Scientist: We have a nanobody designed against a bacterial DUF1330 domain-containing protein.

The target sequence is: MRIAMSESATLVVTGTPNPNEMESIQGYLQGVMPLLLGAGGKLVKRLKVENVLHGTPSGMAMVMDFDSVEAITTMFASEQYTALIPMRDKGFSAMNILVTRNM

The starting design is: EVQLVESGGGLVQPGRSLTLSCAASGFLDDNYWMGWYRQAPGKQRELVAAISFVTEGYADSVKGRFTISRDNAKNSIYLQMNSLRPEDTALYYCARFIFGIGGELYTVWGQGTQVTVSS

This is the structural model for those sequences.
Amino acid sequence: MRIAMSESATLVVTGTPNPNEMESIQGYLQGVMPLLLGAGGKLVKRLKVENVLHGTPSGMAMVMDFDSVEAITTMFASEQYTALIPMRDKGFSAMNILVTRNM
Amino acid sequence: EVQLVESGGGLVQPGRSLTLSCAASGFLDDNYWMGWYRQAPGKQRELVAAISFVTEGYADSVKGRFTISRDNAKNSIYLQMNSLRPEDTALYYCARFIFGIGGELYTVWGQGTQVTVSS
């Protein structure tokens, strides 16, 4: 009998907060955390960008580990997440949401 | 400072229900989320459910059986636990989380309430 194991995945998010929209920034962050945790996410790091040495500007980053790619993609397709998108887009002028695996 | 007081734990038979309560005292900001975590003997603490003003999330092991809710007027959250199983036996903790302006995560934990599911 072959044992199949789902591969772990890592969510990497970078974002550029809009400083004039603090209510929307905080609303998005507090709203998305129950969804990420419910999908099995384990927080690895939250980071403030000190300098951008090259590339697209960003202000913050977050790294979370998950048991699978599907755990991440199912949560981001959910109705609860979709309801947060207006706050996300108002609070952040840019955001990259990356589903990654170890190489 | 904020203090969290859990209540409602106890000994119950499999298949029965319990409701846990967590009352927050002290001054609360508007931009927090809360959750229930549990730790069984010999295991790591794990998420059970989390709630914000607009969202909620559940660990896979409890989906469909447990419901988290909040009462903003009482600064309280609840965990309704239905169809309890022996594997739900654990010390249950309430927690509150806030992101600070600089990105810090501020966490407050309760002392925990024991739930034991046994024949």

How does it sit?

Colleague: Mostly against target helices. Numbering each chain sequentially, CDR1 residues N31, Y32 and W33 meet target Q26, Q30, M33 and P34. In CDR2, A50, T55 and E56 reach target G31, P34, L35, Q80 and L84. In CDR3, F99 and G103 meet target L29, M33 and the strand residue R46. Framework L47 rests on target L37. Every structure and binding effect here is computed, not measured.

Scientist: The first trial changes the binder's T to W at position 55 and G to M at 57. T55 hydrogen-bonds to the target's G31 backbone and touches L35 and L84; G57 grazes target P34 and G38. Tighter, looser or the same?

Colleague: Far looser, by prediction, with no reliable pose. Two bulky side chains may crowd the helix. The start remains the working design.

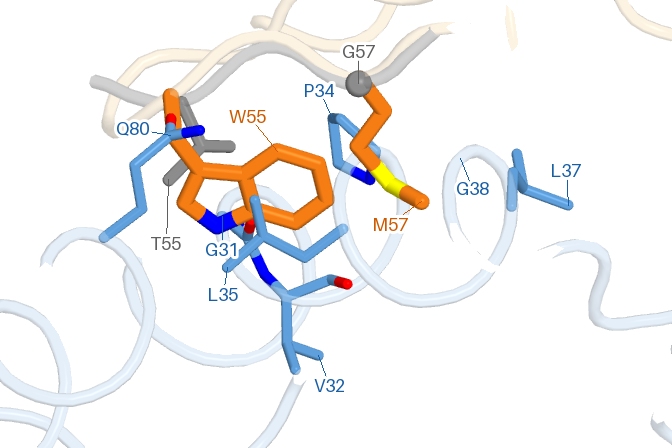
T to W at 55 and G to M at 57, overlaid on the earlier pose near target G31, P34 and L35, with old side chains gray, new ones orange and target residues blue. These views use one predicted model apiece and draw its polar contacts as dashes; the text goes by what most predictions agree on, which may be fewer bonds.

Scientist: Next, N to L at position 31 and Y to L at 58. N31 hydrogen-bonds to target Q26, and Y58 brushes target G38. True or false: binding weakens.

Colleague: True, predicted binding is much weaker, and the placement is uncertain. Leucine's side chain cannot hydrogen-bond, which may matter at 31, though either substitution could be responsible.

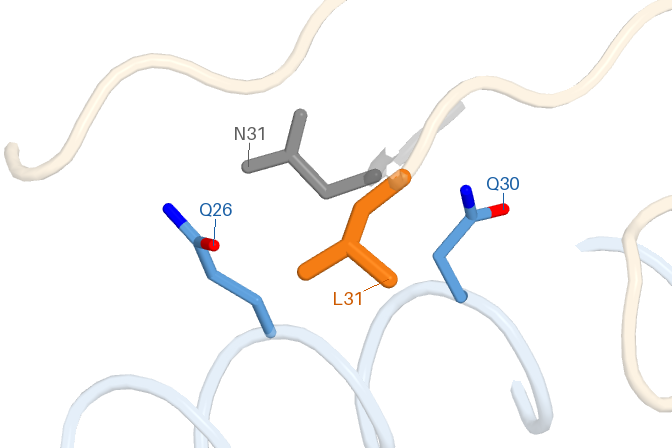
N to L at 31, beside target Q26 and Q30.

Scientist: Now D to S at position 30 and F to D at 53, where both old residues skim target Q30. True or false: it no longer binds as well as the working design.

Colleague: False; it is predicted to bind better, and both substitutions carry forward. Neither new residue keeps a steady contact, and binder Y32 loses its backbone hydrogen bond to target Q30, so the contacts don't explain the gain.

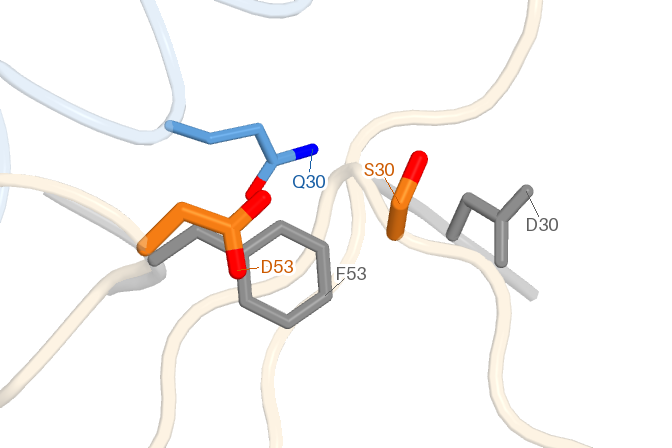
D to S at 30 and F to D at 53, near target Q30.

Scientist: Take S to D at position 52 and I to R at 98. S52 rests on target P34, while I98 has no lasting contact. Your verdict?

Colleague: Much looser in the model. The binder sits differently, with D52 forming a salt bridge to target K48 and R98 still without a partner. A charge may be unwelcome against the nonpolar proline.

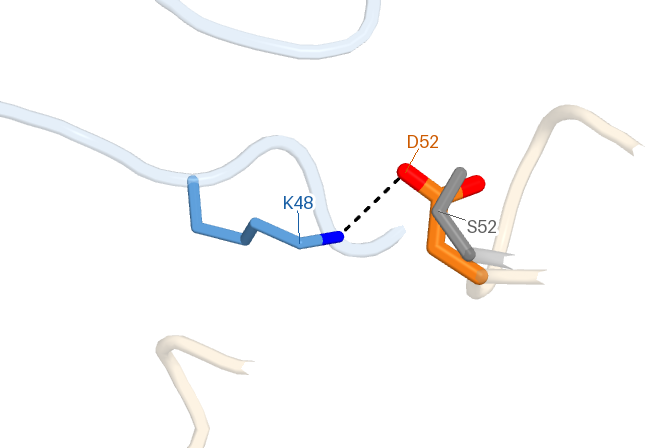
S to D at 52 near target K48, with the old binder overlaid on the new pose.

Scientist: Consider N to V at position 31, Y to Q at 32 and T to Y at 55. N31 contacts target Q26 and Q30, Y32 grazes Q30, and T55 nestles among target G31, L35, Q80 and L84. Is this a weaker binder?

Colleague: Yes, far weaker as computed, without a dependable pose. Tyrosine may not fit threonine's niche, but its effect isn't isolated.

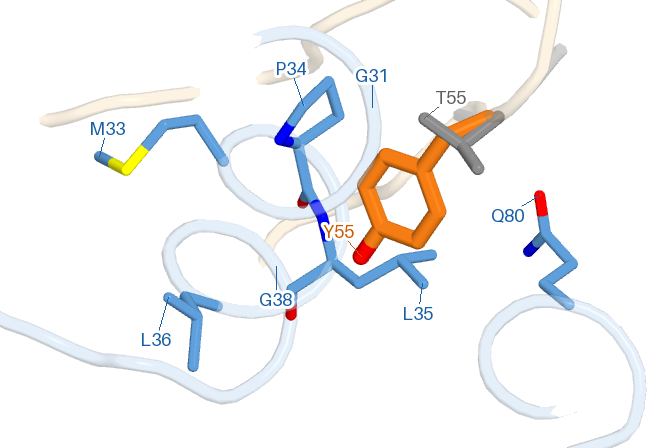
T to Y at 55, overlaid on the earlier pose near target G31, L35 and Q80.

Scientist: What about N to Q at position 31 and S to R at 52? N31's backbone hydrogen-bonds to target Q30, and S52 lies against target P34. Does it fall short of the working design?

Colleague: Yes, predicted binding falls sharply, and no clear pose emerges. Both side chains grow longer, perhaps too long so near the helix.

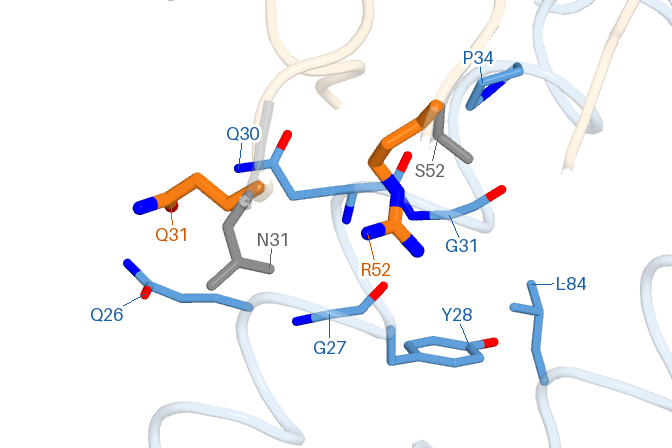
N to Q at 31 and S to R at 52, overlaid on the earlier pose near target Q26, Q30 and P34.

Scientist: In CDR3, F to L at position 97 and F to Y at 99. F97 brushes target Q30; F99 presses against target L29, M33 and R46. Tighter, looser or unchanged?

Colleague: Far looser, the prediction says, with no trustworthy placement. Tyrosine's hydroxyl may be costly beside nonpolar residues, or the ring at 97 may support the loop.

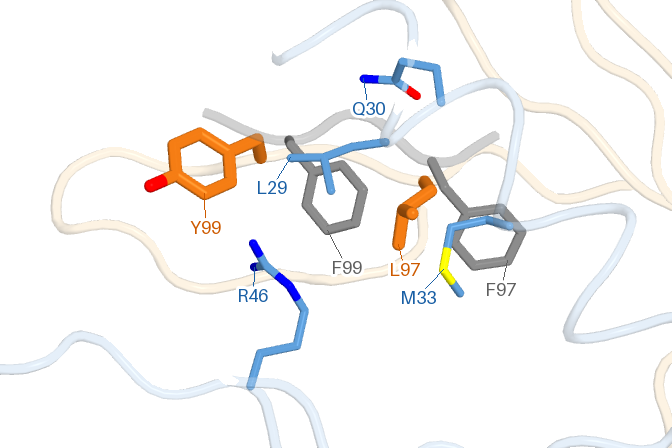
F to L at 97 and F to Y at 99, overlaid on the earlier pose near target L29, Q30, M33 and R46.

Scientist: Then W to H at position 33, S to G at 52 and T to W at 55. W33 covers target Q30, M33 and P34, S52 meets P34, and T55 bonds to target G31. True or false: this weakens binding.

Colleague: True, and greatly, in the model; the pose is unresolved. Histidine and glycine offer P34 less surface, and tryptophan at 55 is again a suspect.

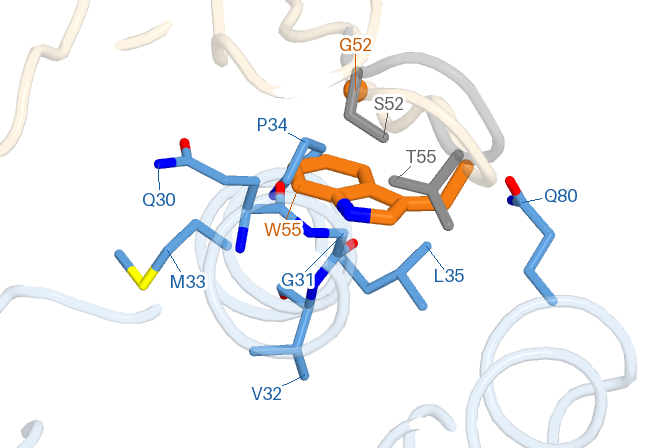
T to W at 55 and S to G at 52, overlaid on the earlier pose near target G31, P34 and L35.

Scientist: Next, E to T at position 56 and F to L at 99. E56's backbone hydrogen-bonds to target Q80, and F99 touches target L29, M33 and R46. True or false: it no longer binds as well.

Colleague: False; expected binding improves, and this becomes the working design. T56 keeps the backbone bond, while L99 keeps those neighbours and adds a backbone bond to target Q30. Binder W33 now reaches target L37, and binder I101 reaches target M22 and I25. The wider nonpolar contact may help, though neither substitution earns sole credit.

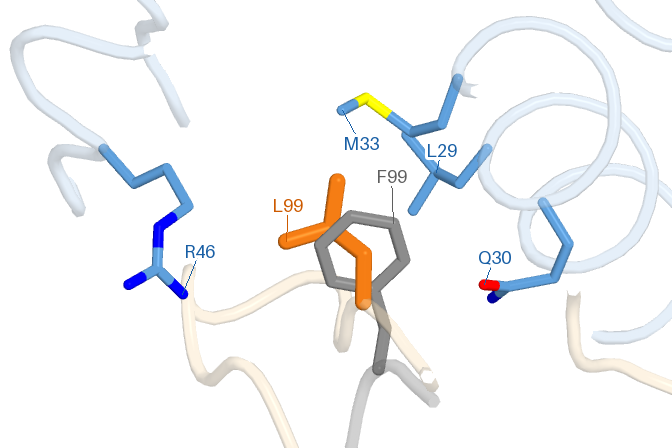
F to L at 99, among target L29, Q30, M33 and R46.

Scientist: Now W to V at position 33, T to V at 55 and L to W at 99. W33 spans target Q30, M33, P34 and L37, T55 bonds to target G31, and L99 meets target L29, M33 and R46. The verdict?

Colleague: Predicted to be much looser, with no convincing pose. Valine matches threonine's shape but lacks its hydroxyl, so the G31 bond may matter. The size changes at 33 and 99 could equally be responsible.

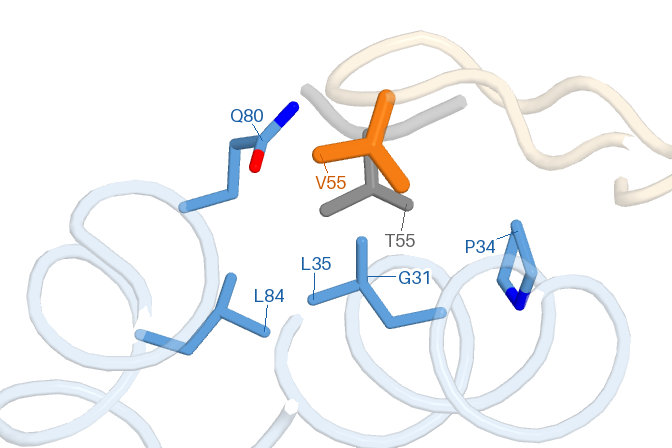
T to V at 55, among target G31, L35, Q80 and L84.

Scientist: Take S to D at position 30, W to F at 33 and L to F at 99. S30 has no steady partner, while W33 and L99 both touch target Q30 and M33. Does binding weaken?

Colleague: No, it strengthens in the prediction, and all three join the working design. D30 grazes target Q30, F33 covers target M33, P34 and L37, and F99 meets target L29, Q30 and R46. Binder N31 gains a hydrogen bond to Q30, while binder I101 leaves M22 and I25. Since 30 and 99 return to their starting residues, the smaller ring at 33 is a plausible but unproven contributor.

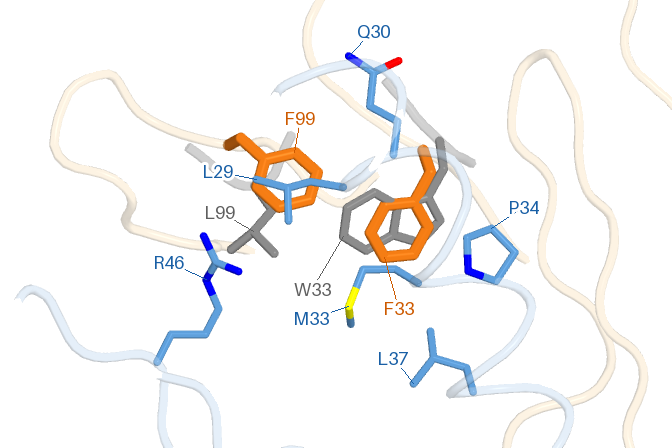
W to F at 33 and L to F at 99, against target L29, M33, P34, L37 and R46.

Scientist: Then F to L at position 99 and G to V at 103. F99 lies on target L29, Q30 and R46, and G103's backbone bonds to R46. Does it bind less well than the working design?

Colleague: Yes, far less well, as modelled. V103 keeps the bond, but L99 retains only L29. Target Q30 trades its bond with binder N31 for one with the Y32 backbone. Leucine featured in an earlier improvement, so valine or the changed surroundings may be the trouble.

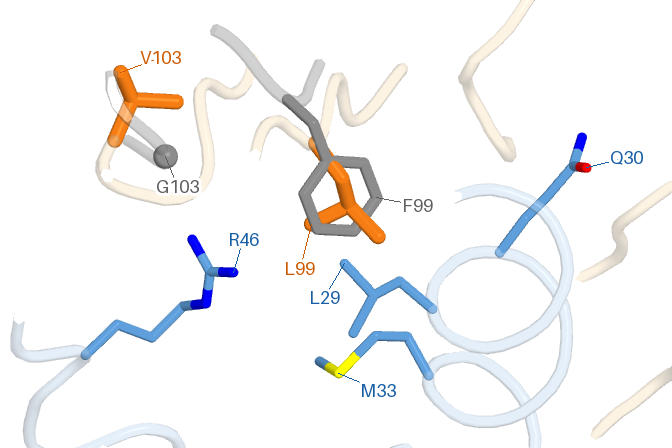
F to L at 99 and G to V at 103, near target L29, Q30 and R46.

Scientist: Consider V to P at position 54 and T to D at 56. V54 skims target G31, Q80, L84 and M87, and T56's backbone bonds to Q80. Tighter, looser or the same?

Colleague: Far looser, by computation. The pose changes, leaving P54 brushing target S58 and G59, and D56 brushing target P19. Proline's rigidity or the new charge may unsettle CDR2.

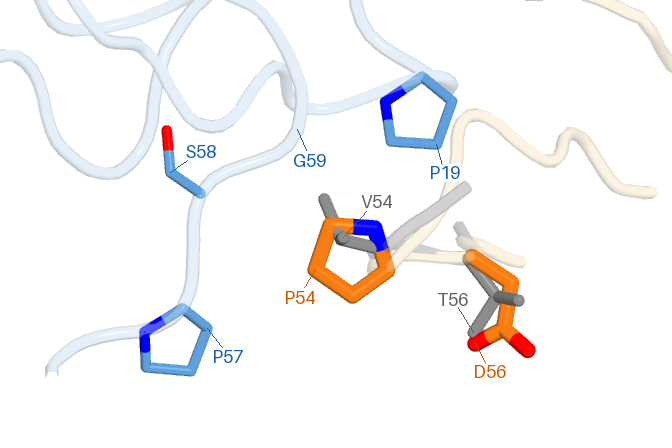
V to P at 54 and T to D at 56 near target P19, S58 and G59, with the old binder overlaid on the new pose.

Scientist: Next, G to V at position 57 and L to Y at 105. G57 grazes target P34 and G38; L105 leans on target R46. True or false: it becomes a weaker binder.

Colleague: True, much weaker in the prediction. V57 meets target P34 and L35, and Y105 meets target M33, L43 and R46. Other contacts appear too, but binder A50 loses P34 and binder T55 loses Q80 and L84. The added bulk may lever CDR2 out of place.

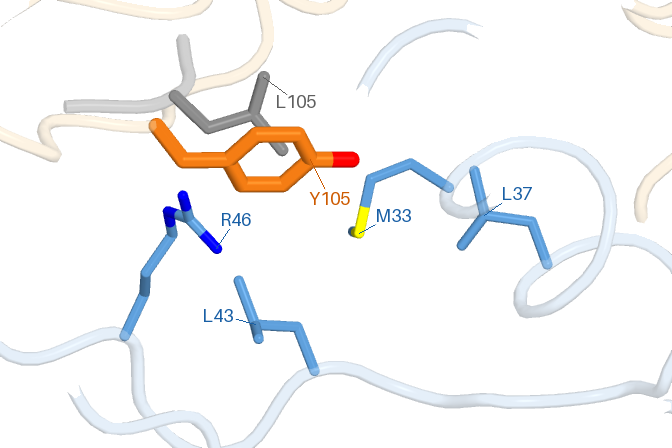
L to Y at 105, near target M33, L37, L43 and R46.

Scientist: Now Y to S at position 32 and L to V at 105. Y32 lightly touches target Q30, and L105 rests on target R46. True or false: it no longer matches the working design.

Colleague: True, expected binding drops steeply. Both new residues keep those contacts, and binder F99 gains target M33, but binder N31 loses its hydrogen bond to Q30. Such small shifts hardly explain the drop.

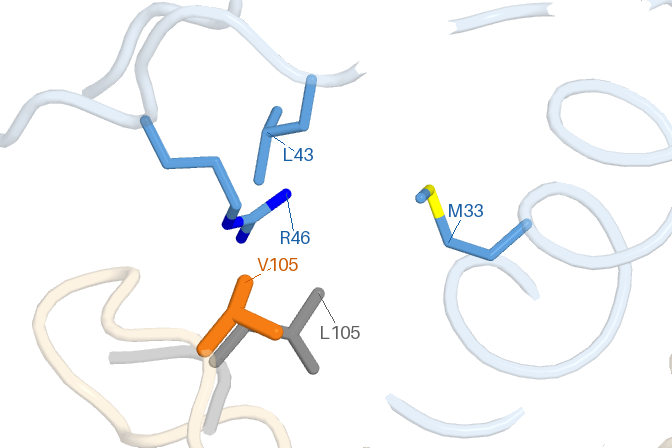
L to V at 105, near target M33, L43 and R46.

Scientist: What about I to R at position 98 and L to P at 105? I98 has no steady contact, and L105 sits against target R46. Your verdict?

Colleague: Looser, as predicted. R98 finds no partner, and P105 still touches R46. Binder G100 gains a backbone bond to R46 and binder I101 reaches target I25, but F99 swaps target L29 and Q30 for M33. CDR3 may be settling less favorably.

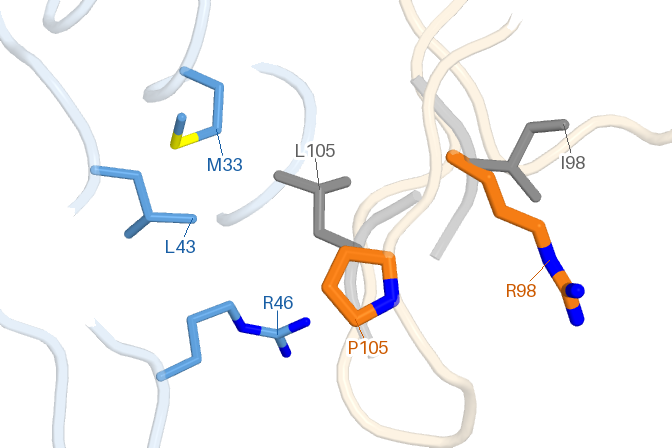
L to P at 105 and I to R at 98, with target M33, L43 and R46.

Scientist: Which design is best overall?

Colleague: The one from the eleventh trial: EVQLVESGGGLVQPGRSLTLSCAASGFLDDNYFMGWYRQAPGKQRELVAAISDVTTGYADSVKGRFTISRDNAKNSIYLQMNSLRPEDTALYYCARFIFGIGGELYTVWGQGTQVTVSS

It differs from the start by W to F at 33, F to D at 53 and E to T at 56. It is predicted to bind far better, with a confidently modelled interface.

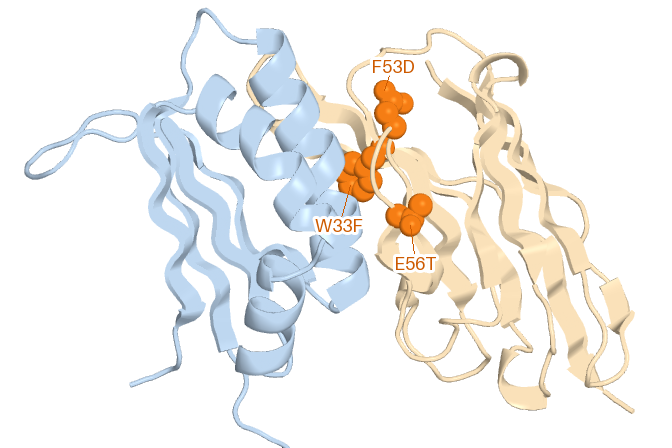
The final complex, with the target pale blue, the binder pale orange and side chains that differ from the start as orange spheres.

Scientist: So what does this target want from a binder?

Colleague: The predictions favor nonpolar cover for target L29, M33, P34 and L37, supplied by binder F33, L47, A50 and F99, with leucine at 99 workable in one setting. Around that, they favor hydrogen bonds: binder N31 to target Q30, the small, hydroxyl-bearing T55 to target G31, and the backbones of binder 56 and 103 to target Q80 and R46. Leucine at binder 105 suits R46 too.

They disfavor variants that replace binder N31, S52, T55 or L105, enlarge the glycines at 57 or 103, or put proline at 54. Because the substitutions came in groups, these are cautions about combinations more than rules for single residues.